Designing a minibinder against a lipocalin-like domain-containing protein

The target is a bacterial lipocalin-like domain-containing protein, and the binder is a small helical protein of 66 residues.

Target sequence: MKNFKIALIALTLAASSPAFAYDSKSAITGTWRMTSLQVTDARGKQTEIPYSGQVIFSQGGTLSVQAMNPDAAAEPTPYTANGYEAYYGPVEVDETKKTFAITVESSLVRNLIGQRMERKFEVDADQLTITPADPQEGWRVTYERL

Starting binder sequence: MSNEEAEEAFKEFLEKLYEKMLEALKKAGASEEAEDEFDRKWLIARMYLVLYFKKFLKKIEEEAEQ

All structures here are computed, and all verdicts on binding come from a model's scoring of the interface; nothing has been measured.

1. The starting design serves as the first template, and a variant replaces it only if it ranks higher. What happens when lysine 11 to glutamate, in the binder's first helix, is combined with alanine 64 to serine, near the end of the second? The pair is a poorer predicted binder, so the template stays as it is. In the template, Lys11 lies against the target's Asp134 and forms a salt bridge with it. Glu11 has no reliably placed position in the model, and neither does Ser64, whose alanine predecessor had no lasting target contact. A likely reason is charge: glutamate would bring a negative group towards an aspartate.

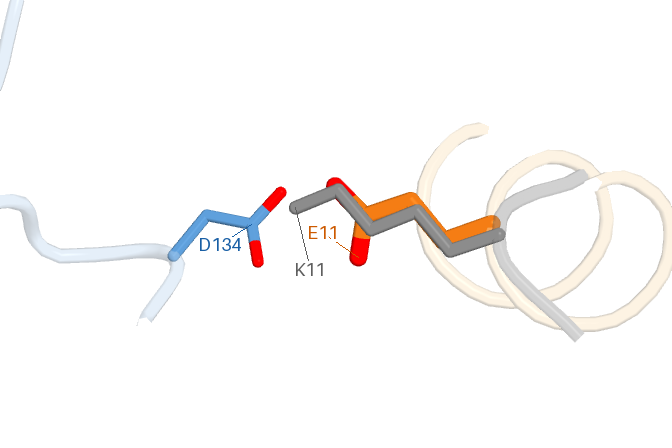
Close-up of lysine 11 to glutamate near the target's Asp134, with the old side chain gray, the new one orange and the target blue. Throughout, dashed lines are the polar contacts of just the one model drawn; the discussion ignores those that don't recur across predictions.

2. Helix 2 of the binder carries Lys41 and Trp42 side by side. How does the template respond to lysine 41 to tyrosine together with tryptophan 42 to phenylalanine? Predicted binding is weaker, and neither substitution is kept. Lys41 forms a salt bridge with the target's Glu75, whereas Tyr41 only rests against it. Trp42 grazes the target's Ala42, and Phe42 makes no lasting contact. Elsewhere, the binder's Leu43 no longer packs on the target's Asp41, and Lys55 loses a hydrogen bond to Asn111. With so many shifts at once, the contacts do not show which substitution matters more.

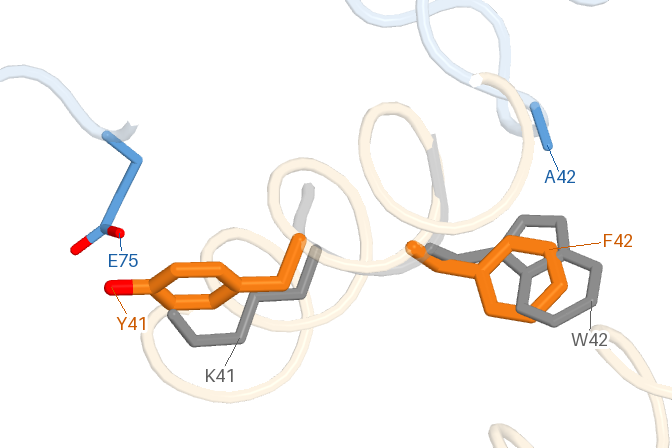
Close-up of lysine 41 to tyrosine and tryptophan 42 to phenylalanine, with the target's Ala42 and Glu75.

3. Would larger aromatic side chains suit two other places? This trial joins leucine 22 to phenylalanine, in helix 1, with tyrosine 52 to tryptophan, in helix 2. The calculation favors the pair, and both substitutions enter the template. Leu22 only brushes the target's Arg43, while Phe22 packs on it. Trp52 has no lasting contact, and Tyr52 had little more than a touch on Asn111. The broader surface of phenylalanine against the long arginine side chain may help, though the two substitutions are never tested apart.

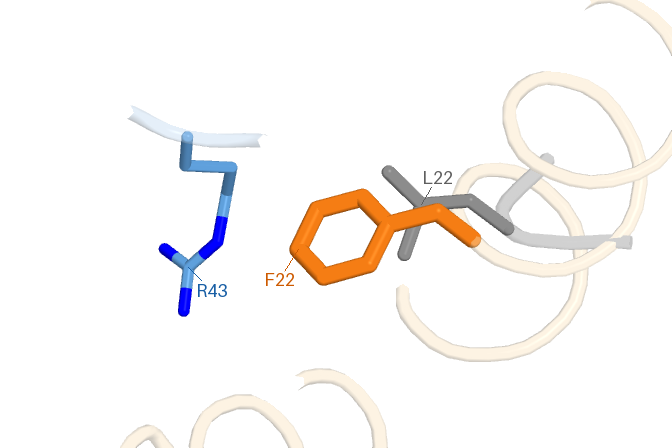
Close-up of leucine 22 to phenylalanine beside the target's Arg43.

4. Leu43 of the binder, in helix 2, packs on the target's Asp41. What does leucine 43 to glutamate do there, as a lone substitution? Predicted affinity decreases by a large margin, and Leu43 remains in the template. The model cannot place Glu43 with confidence, so the leucine's packing has no clear replacement. Since this is a single substitution, the loss belongs to it. The probable cause is a negative charge introduced close to an aspartate.

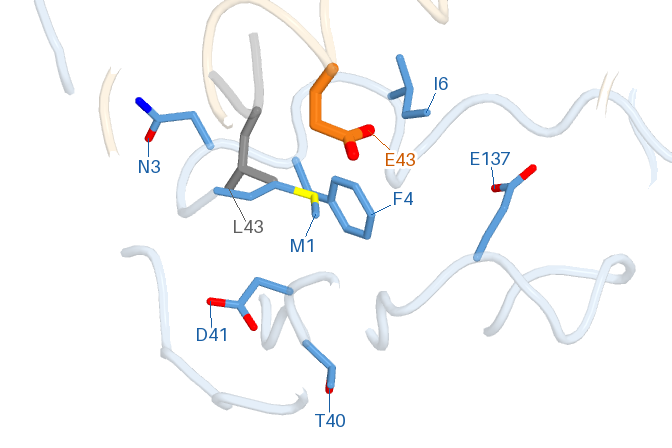
Close-up of leucine 43 to glutamate, with nearby target residues including Thr40, Asp41 and Glu137.

5. Can histidine stand in for two helix 1 residues at once? Here lysine 11 to histidine is paired with tyrosine 18 to histidine. The variant is disfavored by the calculation, and the template is unchanged. His11 still lies against the target's Asp134, but the salt bridge made by Lys11 is gone. His18 still packs on the target's Ala42, as Tyr18 does. Losing the dependable positive charge of lysine is a plausible part of the cost, but the trial cannot separate it from the change at position 18.

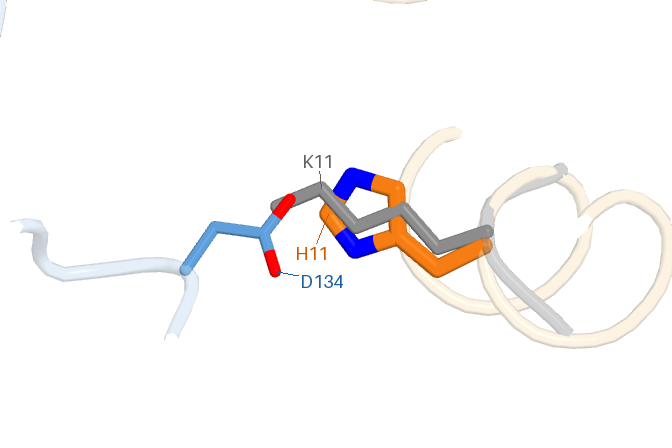
Close-up of lysine 11 to histidine near the target's Asp134, with the old binder laid onto the new pose.

6. At position 15 in helix 1, the binder's glutamate grazes the target's Gln136. Does glutamate 15 to glutamine, which removes a charge but keeps a similar size, alter the ranking? Predicted affinity is essentially unchanged, and the template keeps Glu15. Gln15 grazes Gln136 just as lightly. The binder's Asp39 now also packs on the target's Arg43, without a visible benefit in the ranking. So slight a contact probably leaves little for the charge to influence.

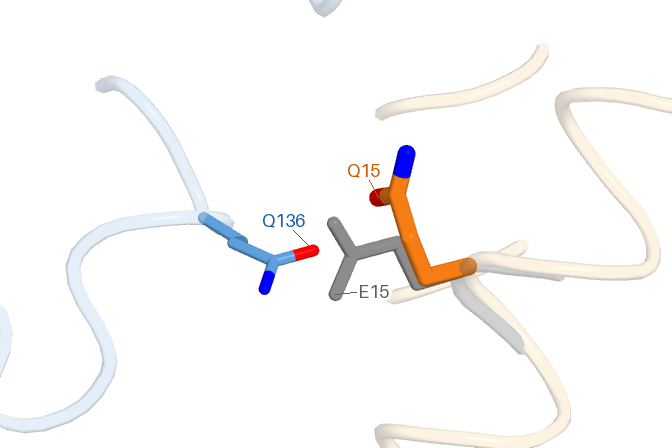
Close-up of glutamate 15 to glutamine beside the target's Gln136.

7. Lys41 returns, this time alone. If lysine 41 to glycine strips away the whole side chain, what becomes of the prediction? It hardly moves, and Lys41 stays in the template. The salt bridge with the target's Glu75 disappears, and Gly41 has no lasting target contact. The binder's Asp39 again gains packing on Arg43. This salt bridge therefore seems to add little to predicted binding, so its loss alone is a weak explanation for the result of the earlier tyrosine pair.

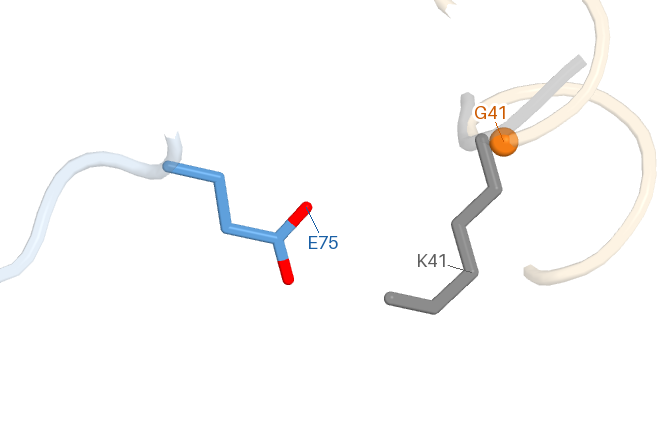
Close-up of lysine 41 to glycine near the target's Glu75.

8. Asp39 of the binder, in helix 2, faces mixed surroundings: it forms a salt bridge with the target's Arg43 but also sits close to the like-charged Asp41. Which side weighs more when aspartate 39 to asparagine removes the charge? The variant is a better predicted binder, and Asn39 joins the template. It still packs on Asp41 but gives up the salt bridge. The binder's Glu35 and Asp36 also lose their salt bridges with Arg43, while Glu19 gains one. Relief from the repulsion between two aspartates is a reasonable inference.

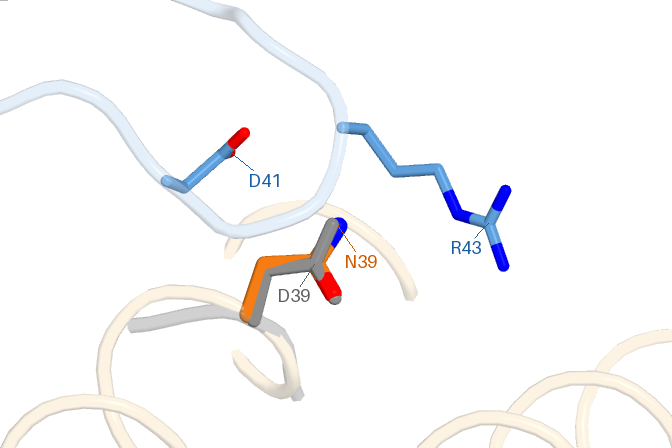
Close-up of aspartate 39 to asparagine, with the target's Asp41 and Arg43.

9. Now consider two hydrophobic residues in helix 2. What is the combined effect of leucine 43 to valine and methionine 47 to arginine? The calculation sees no real difference, and the template retains Leu43 and Met47. Val43 packs on the target's Ala42 as well as Asp41. Arg47 keeps contact with Pro78 and Glu137 and adds a hydrogen bond to the backbone of Glu137, but loses Met47's packing on Tyr79. The binder's Asn39 gains a backbone-to-backbone hydrogen bond with Ala42, while Lys11 no longer packs on Asp134. Gains and losses may offset one another, but the contacts cannot prove it.

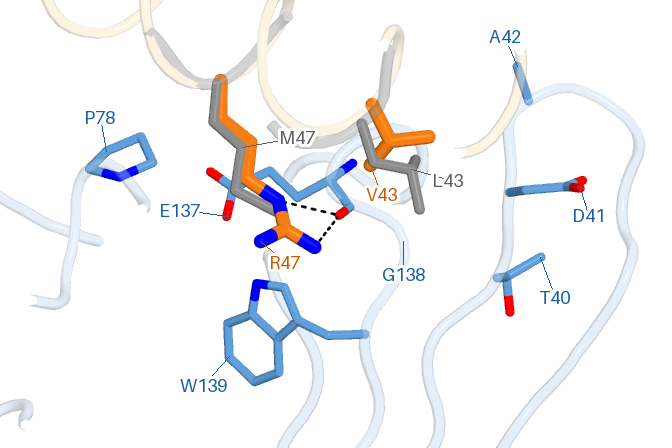
Close-up of leucine 43 to valine and methionine 47 to arginine, with target residues including Asp41, Ala42, Pro78 and Glu137.

10. How does leucine 43 to valine fare beside glutamate 15 to glutamine, with Met47 left alone? Predicted binding is stronger, and both substitutions pass into the template. Val43 packs on the target's Asp41, Ala42 and Glu137, where Leu43 reached only Asp41. Asn39 packs on Ala42 and Arg43 and pairs with Ala42 through their backbones. Gln15 still makes only a light touch on Gln136. The smaller valine may allow a closer fit. Glutamine 15 was neutral when tried alone in an earlier template, which points towards valine without proving its role.

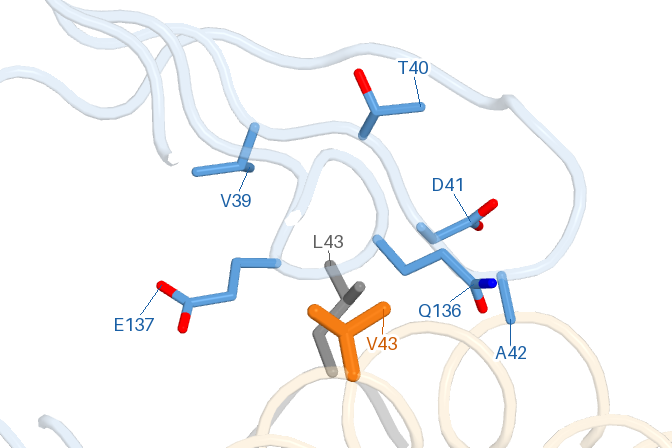
Close-up of leucine 43 to valine, with target residues including Asp41, Ala42 and Glu137.

11. What if valine 43 goes back to leucine while aspartate 36 to glutamine is made in the same helix? This combination is a poorer predicted binder, so Val43 and Asp36 remain. Leu43 keeps contact with the target's Asp41 but loses Ala42 and Glu137. Asn39 also loses its backbone hydrogen bond with Ala42 and its packing on Ala42 and Arg43. At position 36, a hydrogen bond and packing on Lys45 replace the salt bridge. The return of the bulkier leucine may contribute, but the glutamine could share the blame.

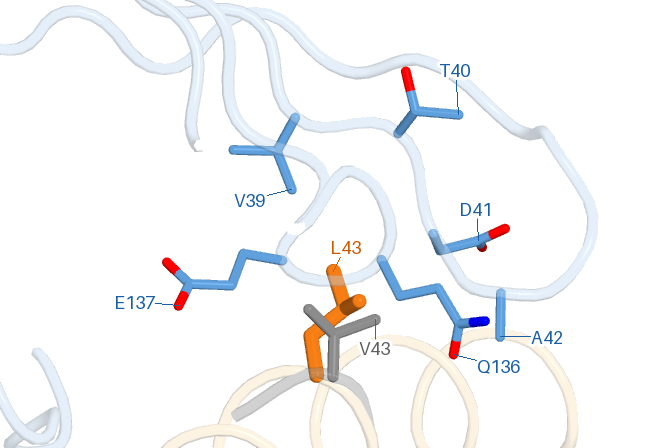
Close-up of valine 43 to leucine, with target residues including Asp41, Ala42 and Glu137.

12. Does position 43 accept a much larger aromatic residue? The trial combines valine 43 to tryptophan with phenylalanine 22 to tyrosine in helix 1. Predicted affinity falls sharply, and the template does not change. Trp43 packs on the target's Val39 and hydrogen-bonds to the backbone of Glu137, but Val43's packing on Asp41, Ala42 and Glu137 is lost. Asn39 also loses its contacts with Ala42. Tyr22 still packs on Arg43. New salt bridges from the binder's Glu35 and Asp36 to Arg43 do not rescue the ranking. Tryptophan's bulk is the likelier problem, although the substitutions come together.

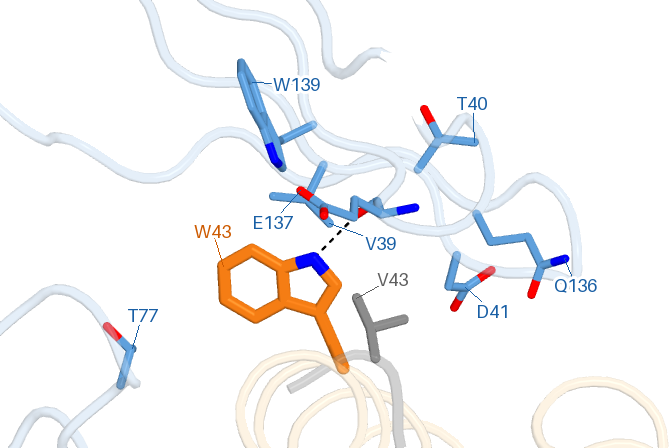
Close-up of valine 43 to tryptophan, with target residues including Val39, Asp41 and Glu137.

13. Tyr18 in helix 1 packs on the target's Ala42 and Arg43, and Arg46 in helix 2 forms a salt bridge with Asp134 while packing on Gln136. What follows from tyrosine 18 to glutamine plus arginine 46 to asparagine? The pair is strongly disfavored by the calculation, and both original residues stay. Neither new side chain is placed with confidence, so no replacement contacts can be read. The variant gives up an aromatic ring and a positive charge together, and either loss could matter.

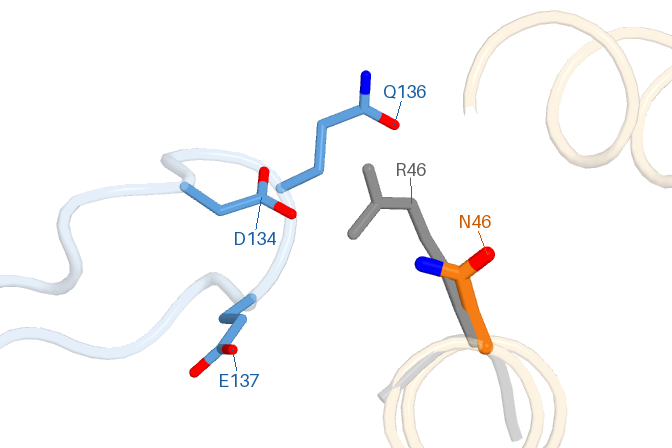
Close-up of arginine 46 to asparagine near the target's Asp134, Gln136 and Glu137, with the variant laid onto the earlier design's pose.

14. Two gentler swaps in helix 2 come next: aspartate 36 to asparagine and leucine 51 to isoleucine. Do they shift the balance? The variant ranks level with the template, which therefore keeps Asp36 and Leu51. Asn36 just grazes the target's Asp41 and Lys45, without the salt bridge Asp36 makes to Lys45. Ile51 packs on Pro78 and Tyr79 instead of Gln115. Isoleucine remains hydrophobic and similar in size, which may be why the new arrangement is tolerated.

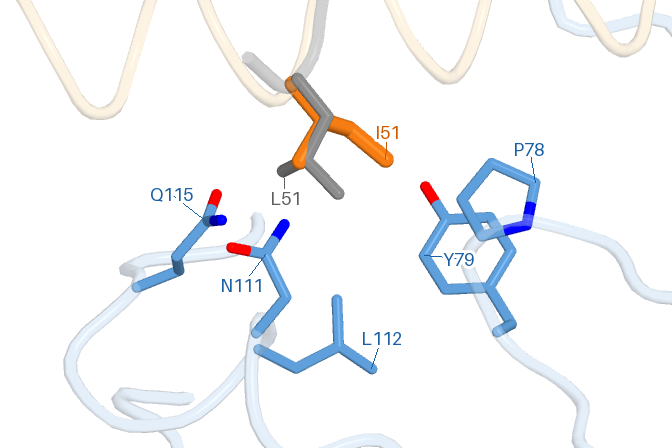
Close-up of leucine 51 to isoleucine, with target residues including Pro78, Tyr79 and Gln115.

15. What do polar, uncharged side chains offer in helix 1, with lysine 11 to asparagine and phenylalanine 22 to glutamine made together? They give weaker predicted binding, so Lys11 and Phe22 are retained. Asn11 has no lasting contact, where Lys11 packs on and pairs with the target's Asp134. Gln22 only skims Arg43, and Tyr18 stops packing there too. The binder's Glu35 and Asp36 gain salt bridges with Arg43, yet the ranking still drops. Loss of the lysine charge and of the aromatic ring are both plausible causes.

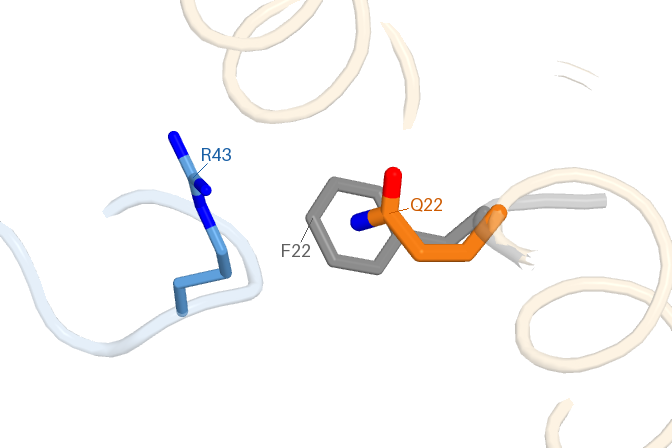
Close-up of phenylalanine 22 to glutamine beside the target's Arg43.

16. Finally, how do two tyrosines perform in helix 2, through lysine 41 to tyrosine and arginine 46 to tyrosine? The combination is a poorer predicted binder, leaving the template untouched. Tyr41 barely reaches the target's Glu75, and the salt bridge is absent. Tyr46 does engage the target, packing on and hydrogen-bonding to both Asp134 and Gln136, but it lacks the charge for Arg46's salt bridge with Asp134. Met47 also loses its packing on Tyr79. That missing charge may contribute, though position 41 changes too.

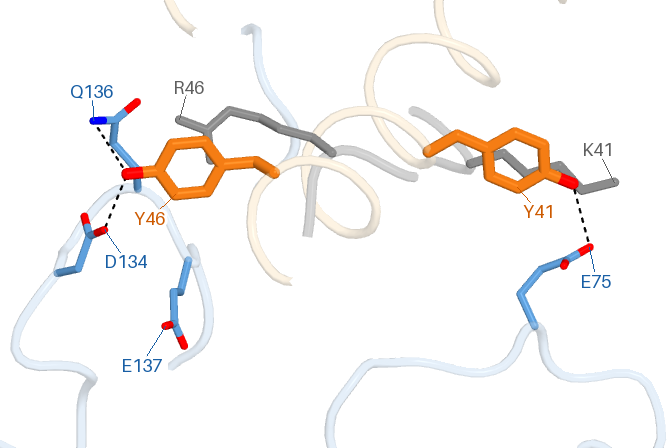
Close-up of lysine 41 to tyrosine and arginine 46 to tyrosine, with the target's Glu75, Asp134, Gln136 and Glu137.

The overall best is the template from the tenth trial. It carries glutamine 15, phenylalanine 22, asparagine 39, valine 43 and tryptophan 52, and its predicted binding is far stronger than that of the starting design.

Final binder sequence: MSNEEAEEAFKEFLQKLYEKMFEALKKAGASEEAEDEFNRKWVIARMYLVLWFKKFLKKIEEEAEQ

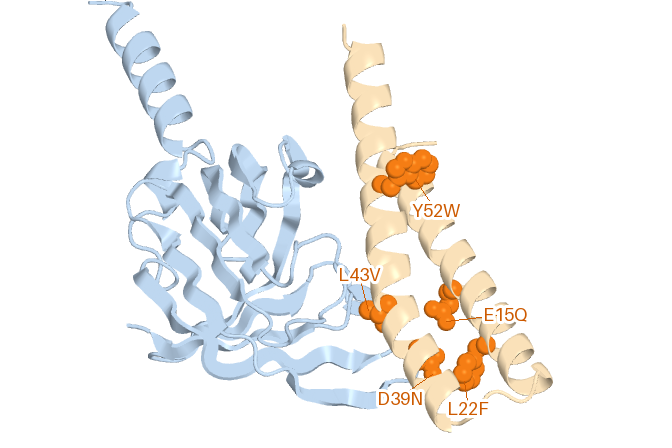
The whole final complex, with the target pale blue, the binder pale orange and the side chains that differ from the start shown as orange spheres.

What does this target want from a binder? The predictions favor a compact, uncharged contact around the target's Asp41 and Ala42. At binder position 43, valine looks best, leucine is serviceable, and glutamate is clearly unfavorable; tryptophan also appears unsuitable, though it was tested with another change. At position 39, asparagine is preferred to aspartate, even at the cost of a salt bridge.

Near the target's Asp134, the predictions favor positive side chains: lysine at position 11 and arginine at 46. Every replacement tried at either place ranked lower, but always with a second substitution. Around Arg43, aromatic residues at positions 18 and 22 look useful, with the same caution about paired changes.

Other sites are more forgiving. Glutamine 15 is neutral alone, and Lys41 can become glycine with little predicted effect, although both pairs containing tyrosine 41 ranked lower. Isoleucine 51 is tolerated alongside asparagine 36. The broad lesson is to avoid negative charge near Asp41 and Asp134, to avoid excess bulk at position 43, and not to assume that every added salt bridge or hydrogen bond improves predicted binding.